The starting design is a 123-residue nanobody (VHH), and the models give it no settled position on its target, a DUF7716 domain-containing protein from an unclassified Pseudomonas. The target sequence may be just one domain of that protein.

Target: MLRNNQYYSLAEIIDDVRLQGNTGDDFCLYGQDREGMDLQQPYMVADYPDVVGDRVVNPDAVQAEGLGYVYSGQQFADVISVVMMQKPEAGYAECVRALDHYQEHDAFLEL

Starting nanobody: QVQLQESGGGLVQAGSSLRLACAATGSTFNFKVMGWYRQAPGKQRGMVAIIFSSGGTFYADSVKGRFTISRDNAKNTVYLQMNSLKPEDTATYYCHAHTNTLLYRSSEDDEYWGQGTQVTVSS

All structures and effects here are computed, with each complex assessed at its interface, and none is measured. Residues are numbered sequentially along each chain, not by an antibody scheme. Mutations are always in the nanobody, and each mutant is compared with its parent, the best design up to that point.

S54Y replaces a small CDR2 serine, which has no assignable contacts while the parent is unplaced, with an aromatic ring. Against the target, the mutant shows a predicted loss in affinity. It has no reliable pose either, so contacts cannot explain the drop.

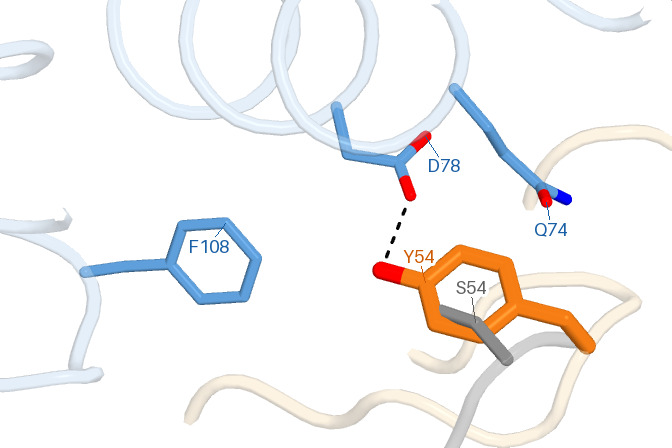
S54Y near target Gln74, Asp78 and Phe108, with the old side chain in gray, the new one in orange and target residues in blue. Each close-up shows one of several predicted models, with close polar atoms joined by dashes; the text follows the consensus of the predictions, so the two can differ.

L102Q swaps a CDR3 leucine, also without defined partners, for polar glutamine. Modelled binding is weaker than in the parent. The nanobody remains unplaced, and losing a hydrophobic side chain is only a possible cause.

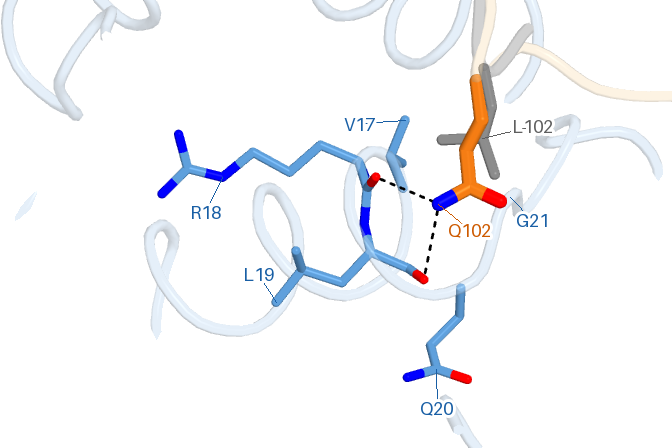
L102Q beside the target stretch from Val17 to Gly21.

K32R keeps the positive charge of a CDR1 lysine that has no established contacts. The predicted result is a large gain, and this mutant becomes the parent. The nanobody now has a defined pose. Arg32 forms salt bridges with target Asp25 and Asp78, hydrogen-bonds to the backbone of target Thr23 and Gln74, and packs against Gln74. Arginine's flat guanidinium group donates hydrogen bonds in several directions, so it can probably tie together acids and backbone carbonyls that lysine's compact amine cannot span.

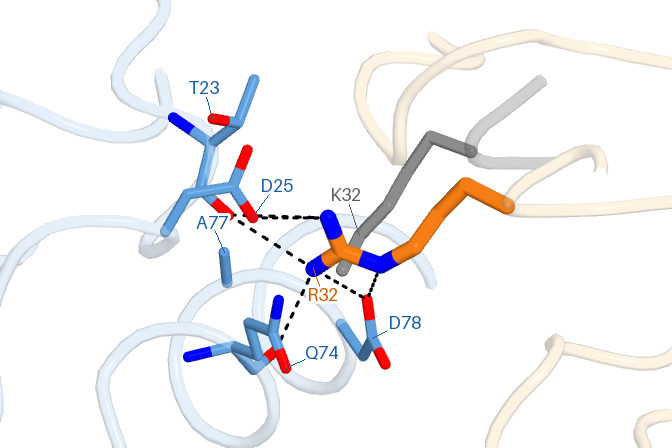
K32R among target Thr23, Asp25, Gln74 and Asp78.

Y104V shrinks a CDR3 tyrosine that hydrogen-bonds to the backbone of target Val17 and packs against target Arg18, Ser81 and Met84. It is predicted to be strongly unfavorable for binding. The pose becomes uncertain, suggesting that this parent's loop relies on the tyrosine's reach and hydrogen bond.

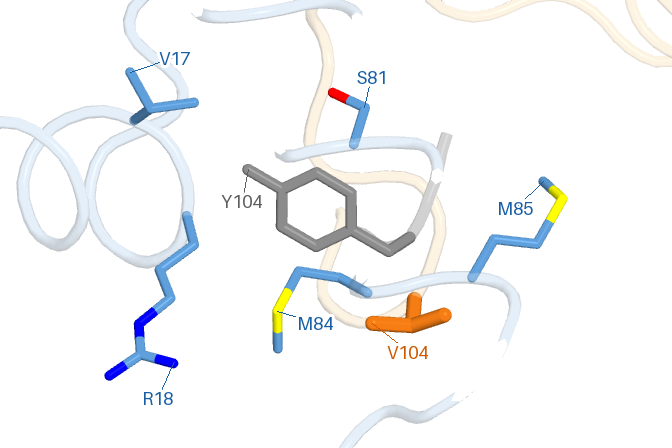
Y104V near target Val17, Arg18, Ser81 and Met84.

T57K puts a charge on a CDR2 position that only grazes target Phe108. Computed affinity is essentially unchanged, and the parent stays. Lysine grazes the same ring, so the position probably lies at the rim of the interface, with room to spare.

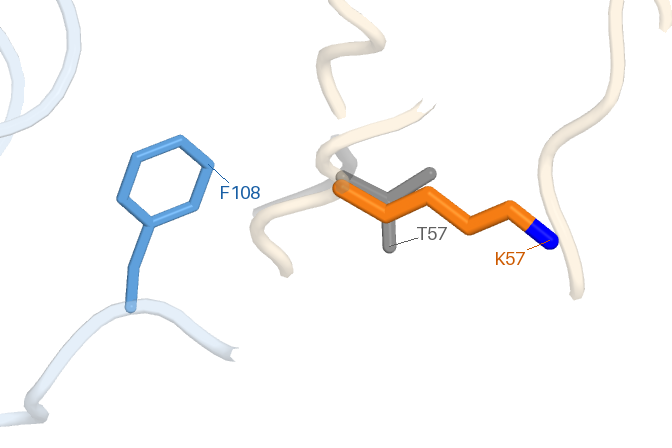
T57K next to target Phe108.

T101Y enlarges a CDR3 threonine that packs on target Ala77, hydrogen-bonds to target Asp78 and uses its backbone to bond with target Ser81. Predicted binding is much weaker than in the parent. No dependable pose remains, probably because the ring is too big for a spot so close to the target helix.

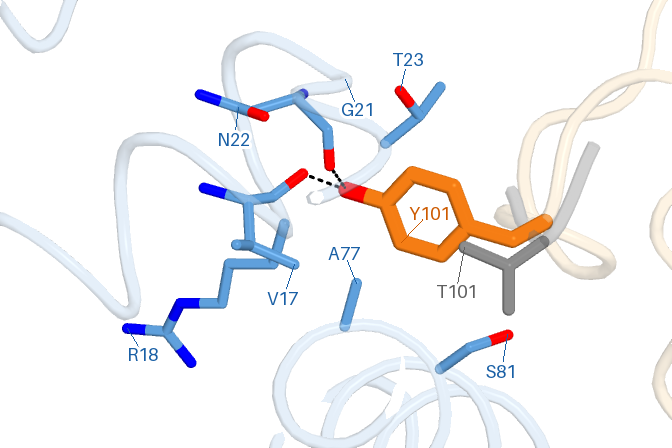
Thr101 changed to tyrosine (T101Y) near target Thr23, Ala77 and Ser81.

Y104T puts a small polar residue in place of the tyrosine that contacts target Val17, Arg18, Ser81 and Met84. The modelled result is a loss relative to the parent. Thr104 makes no lasting contact. Nanobody Thr101 also loses its hydrogen bonds to target Asp78 and Ser81, and nanobody Leu102 leaves target Thr23, although Phe58 in CDR2 picks up target Met85. The tyrosine seems to steady its neighbors in this version of CDR3. The contacts do not explain why threonine costs less than valine.

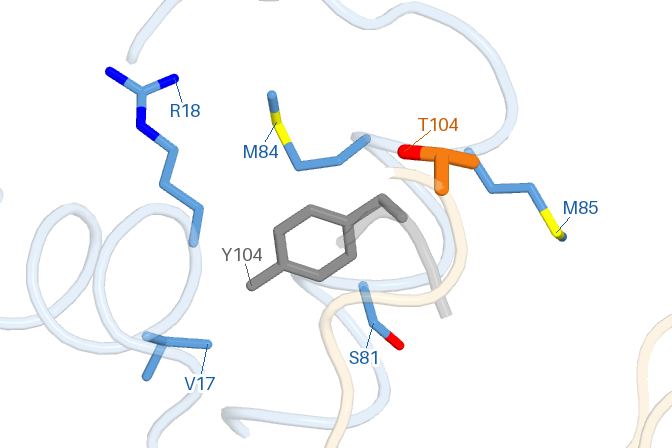
Y104T near target Val17, Arg18, Ser81 and Met84.

G56I, F58D and R105F come together. In CDR2, Gly56 brushes target Phe108 and Phe58 packs on target Val82 and Gln86, while Arg105 in CDR3 skims target residues Val17 to Gly21. The combination is predicted to be highly unfavorable, and the nanobody loses its defined placement. Setting an acid against a valine in place of an aromatic ring is a plausible cause, but the effects cannot be separated.

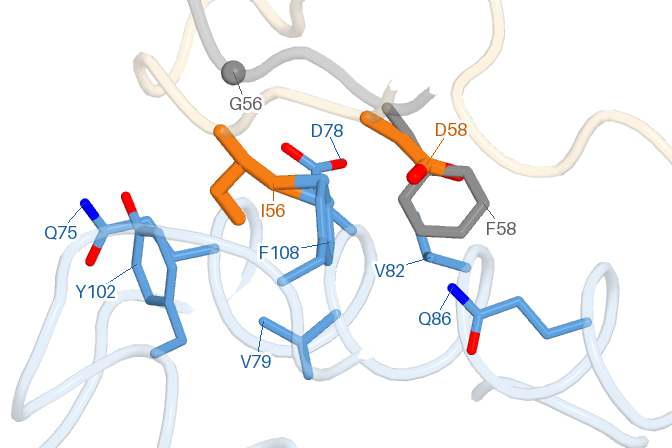
F58D and G56I near target Val82, Gln86 and Phe108.

T101P replaces the threonine that contacts target Ala77, Asp78 and Ser81 with proline. The mutant shows a predicted gain in affinity and becomes the parent. Pro101 packs on target Thr23 and Asp78 and keeps the backbone bond to Ser81. Nanobody Ser54 now supplies a hydrogen bond to Asp78, and Phe58 gains target Met85. Nanobody Tyr104 shifts its bond from the backbone of target Val17 to that of Arg18, while Leu102 lets go of target Thr23. Proline is compact and restricts the backbone, so it may hold CDR3 in a shape that fits.

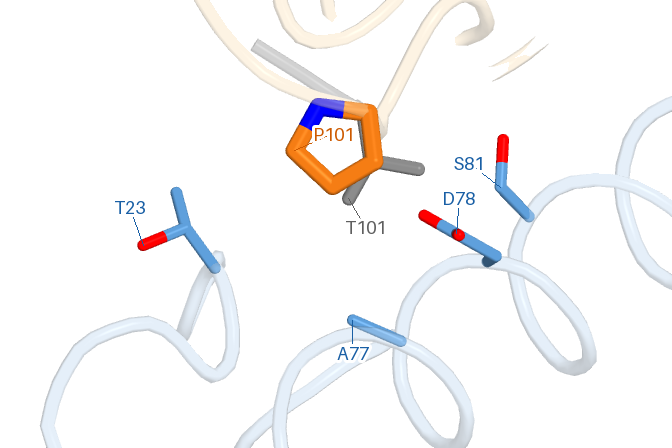
T101P among target Thr23, Ala77, Asp78 and Ser81.

L103E puts an acid at a CDR3 position in light contact with target Ser81 and Met85. Computed binding is far weaker than in the parent, and the pose is no longer reliable. A carboxylate beside methionine would probably give up water without finding a charged partner.

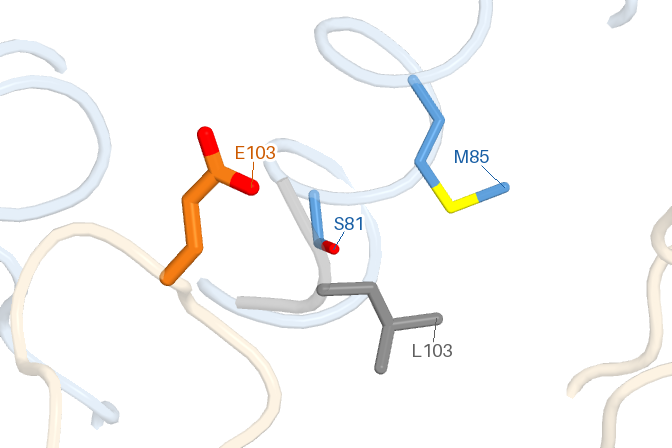
L103E laid onto the parent's pose, beside target Ser81 and Met85.

The mutant with F29L, R32K and R105L changes CDR1 and CDR3. Phe29 has no steady contact, Arg32 bonds to target Thr23, Asp25, Gln74 and Asp78, and Arg105 bonds to the backbone of target Leu19 and packs on Gly21. The predicted result is a large loss. Leu29 still has no partner, Leu105 only brushes target Val17, Arg18 and Gly21, and Lys32 keeps just the salt bridge to Asp25. Given the effect of K32R alone, the reversion is the likeliest cause, though this mutant does not isolate it.

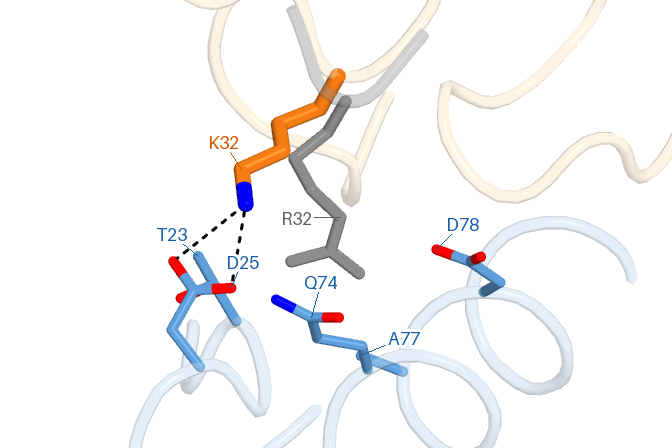
R32K among target Thr23, Asp25, Gln74 and Asp78.

F52L trims a CDR2 phenylalanine that packs against target Asp78, Val82 and Phe108. It is predicted to be very unfavorable, leaving no trustworthy pose. Leucine is also hydrophobic, so the site probably needs the ring's size and flat face.

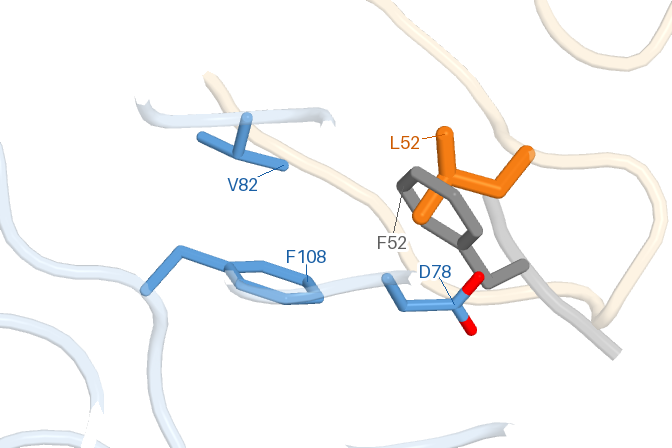
F52L near target Asp78, Val82 and Phe108.

H98N, Y104V and R105L all lie in CDR3. His98 has no steady contact. Tyr104 bonds to the backbone of target Arg18 and packs on target Arg18, Ser81 and Met84, and Arg105 contacts target Leu19 and Gly21. Predicted affinity rises, and all three mutations are carried into the new parent. Asn98 still has no partner, but Val104 packs on target Met84 and Met85, and Leu105 on Met84. Nanobody Phe52 gains target Ser81, and Leu102 gains target Val17. The loop appears to trade backbone hydrogen bonds for hydrophobic packing on the methionines. No single mutation can take the credit. Y104V alone was very costly in an earlier parent, so its effect seems to depend on the surrounding loop.

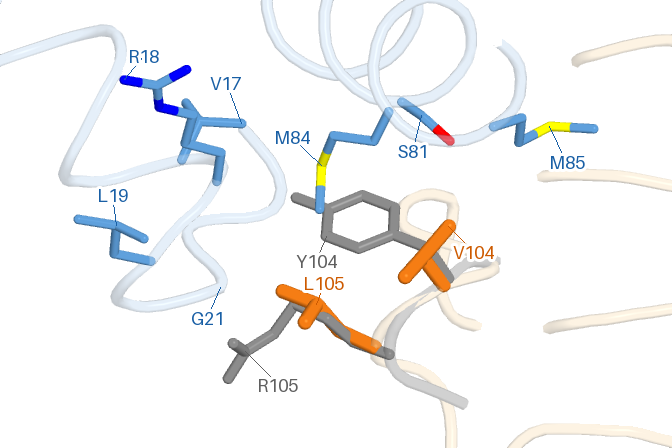
Y104V and R105L near target Arg18, Leu19, Met84 and Met85.

R32K, G56R and N100Y alter the arginine bound to target Thr23, Asp25, Gln74 and Asp78, a CDR2 glycine that grazes target Tyr102 and Phe108, and a CDR3 asparagine that grazes target Thr23. Modelled binding is much weaker than in the parent, with no settled pose. Losing the arginine's network could be enough, though the bulky replacements may also crowd the interface.

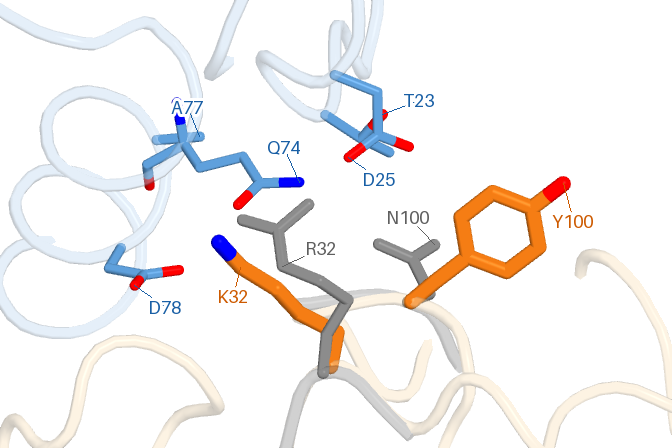
R32K and N100Y laid onto the parent's pose, near target Thr23, Asp25, Gln74 and Asp78.

F58N, N100K and L102I change the ring on target Val82 and Gln86, the asparagine beside target Thr23, and a leucine that now packs on target Val17, Gly21 and Ser81. The computed result is a large loss, and the placement becomes uncertain. Removing the ring and moving the branch point at position 102 could each spoil packing, but neither is tested alone.

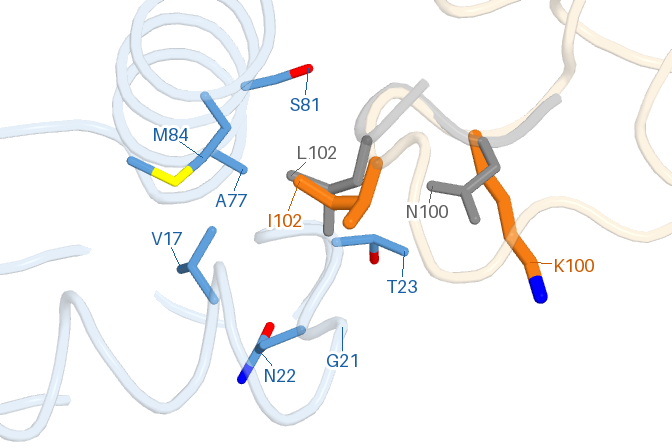
L102I and N100K near target Val17, Gly21, Thr23 and Ser81.

R32I, S54I and T57V make polar positions hydrophobic. Arg32 bridges target Asp25 and Asp78, Ser54 hydrogen-bonds to Asp78, and Thr57 brushes target Phe108. The set is predicted to be strongly unfavorable and yields no reliable pose. Isoleucine cannot bond to a carboxylate, so the target's acids are probably left without partners.

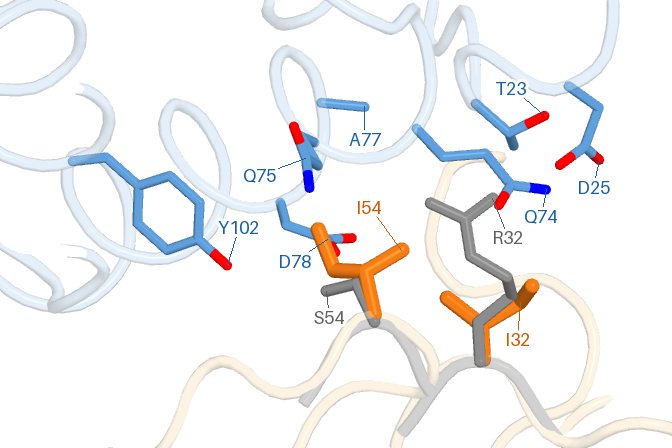
R32I and S54I laid onto the parent's pose, near target Asp25, Gln74 and Asp78.

F58Q, P101N and L105K make nonpolar positions polar. Phe58 rests on target Val82 and Gln86, Pro101 packs on target Thr23 and bonds through its backbone to Ser81, and Leu105 lies on target Met84. Predicted affinity falls sharply, and the models cannot place the mutant. Lost packing and a looser CDR3 may both contribute.

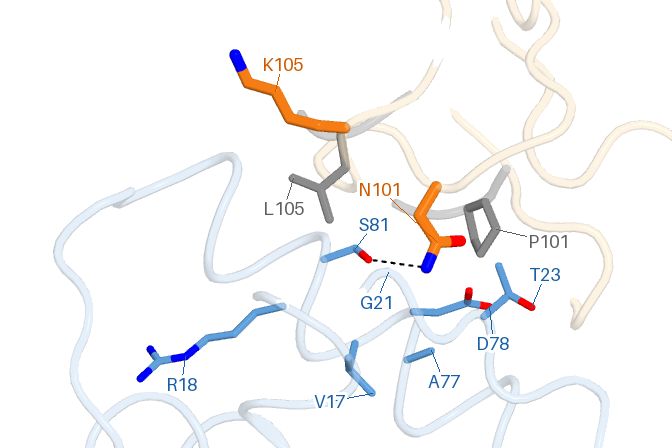
P101N and L105K near target Arg18, Thr23, Asp78 and Ser81.

L102E puts a charge on the leucine that packs against target Val17, Gly21 and Ser81. Modelled binding is far weaker than in the parent. Glu102 still touches Val17 and Gly21 but not Ser81. Nanobody Phe52 also loses Ser81, and Leu103 and Val104 come off target Met85, while Leu105 picks up target Leu19. The unpaired charge appears to shift the loop away from the helix. As with glutamine earlier, a polar residue fares worse here than leucine.

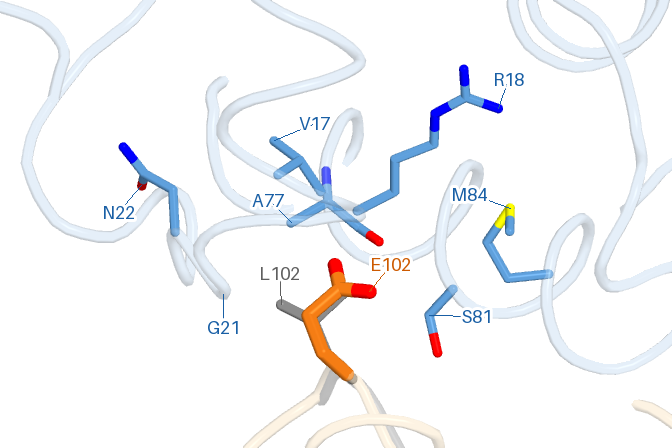
L102E near target Val17, Gly21, Ser81 and Met84.

The best design overall carries K32R, H98N, T101P, Y104V and R105L. It is predicted to bind far better than the starting nanobody, and its interface is modelled with confidence.

Final nanobody: QVQLQESGGGLVQAGSSLRLACAATGSTFNFRVMGWYRQAPGKQRGMVAIIFSSGGTFYADSVKGRFTISRDNAKNTVYLQMNSLKPEDTATYYCHANTNPLLVLSSEDDEYWGQGTQVTVSS

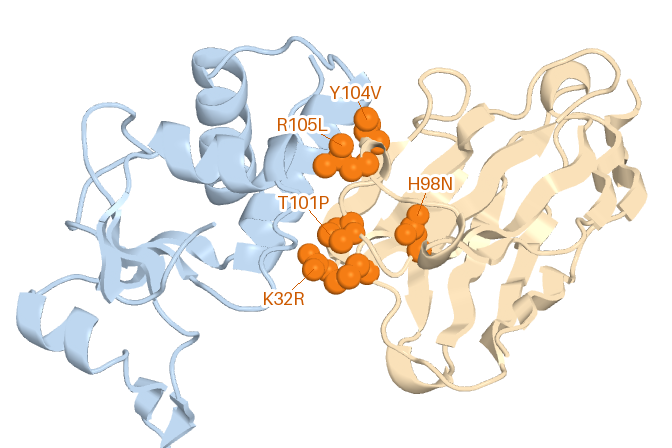
The final complex, with the target in pale blue, the nanobody in pale orange and side chains that differ from the start as orange spheres.

The predictions favor a binder that pairs a polar anchor with hydrophobic packing along the target helix running from Gln74 to Gln86. The anchor is arginine at nanobody position 32, engaging target Asp25, Asp78 and nearby backbone, with Ser54 also bonding to Asp78. In CDR2, they favor phenylalanine at 52 against target Val82 and Phe108 and, on the evidence of combined mutants only, at 58 against Val82 and Gln86. Position 57 tolerates lysine. Nanobody Ile50 packs on target Met85, and framework Lys64 pairs with target Glu110, which also lies near the like charge of nanobody Asp61, but none of these nanobody positions is tested.

In CDR3, the predictions favor compact proline at 101 and leucines at 102 and 103, with the backbone of 101 and 103 bonding to target Ser81. Valine at 104 and leucine at 105 cover target Met84 and Met85, but are supported only together with Asn98 in the proline-containing loop. The predictions argue against lysine at 32, a smaller side chain at 52, a large ring at 101, acids at 102 or 103, and shrinking Tyr104 on its own.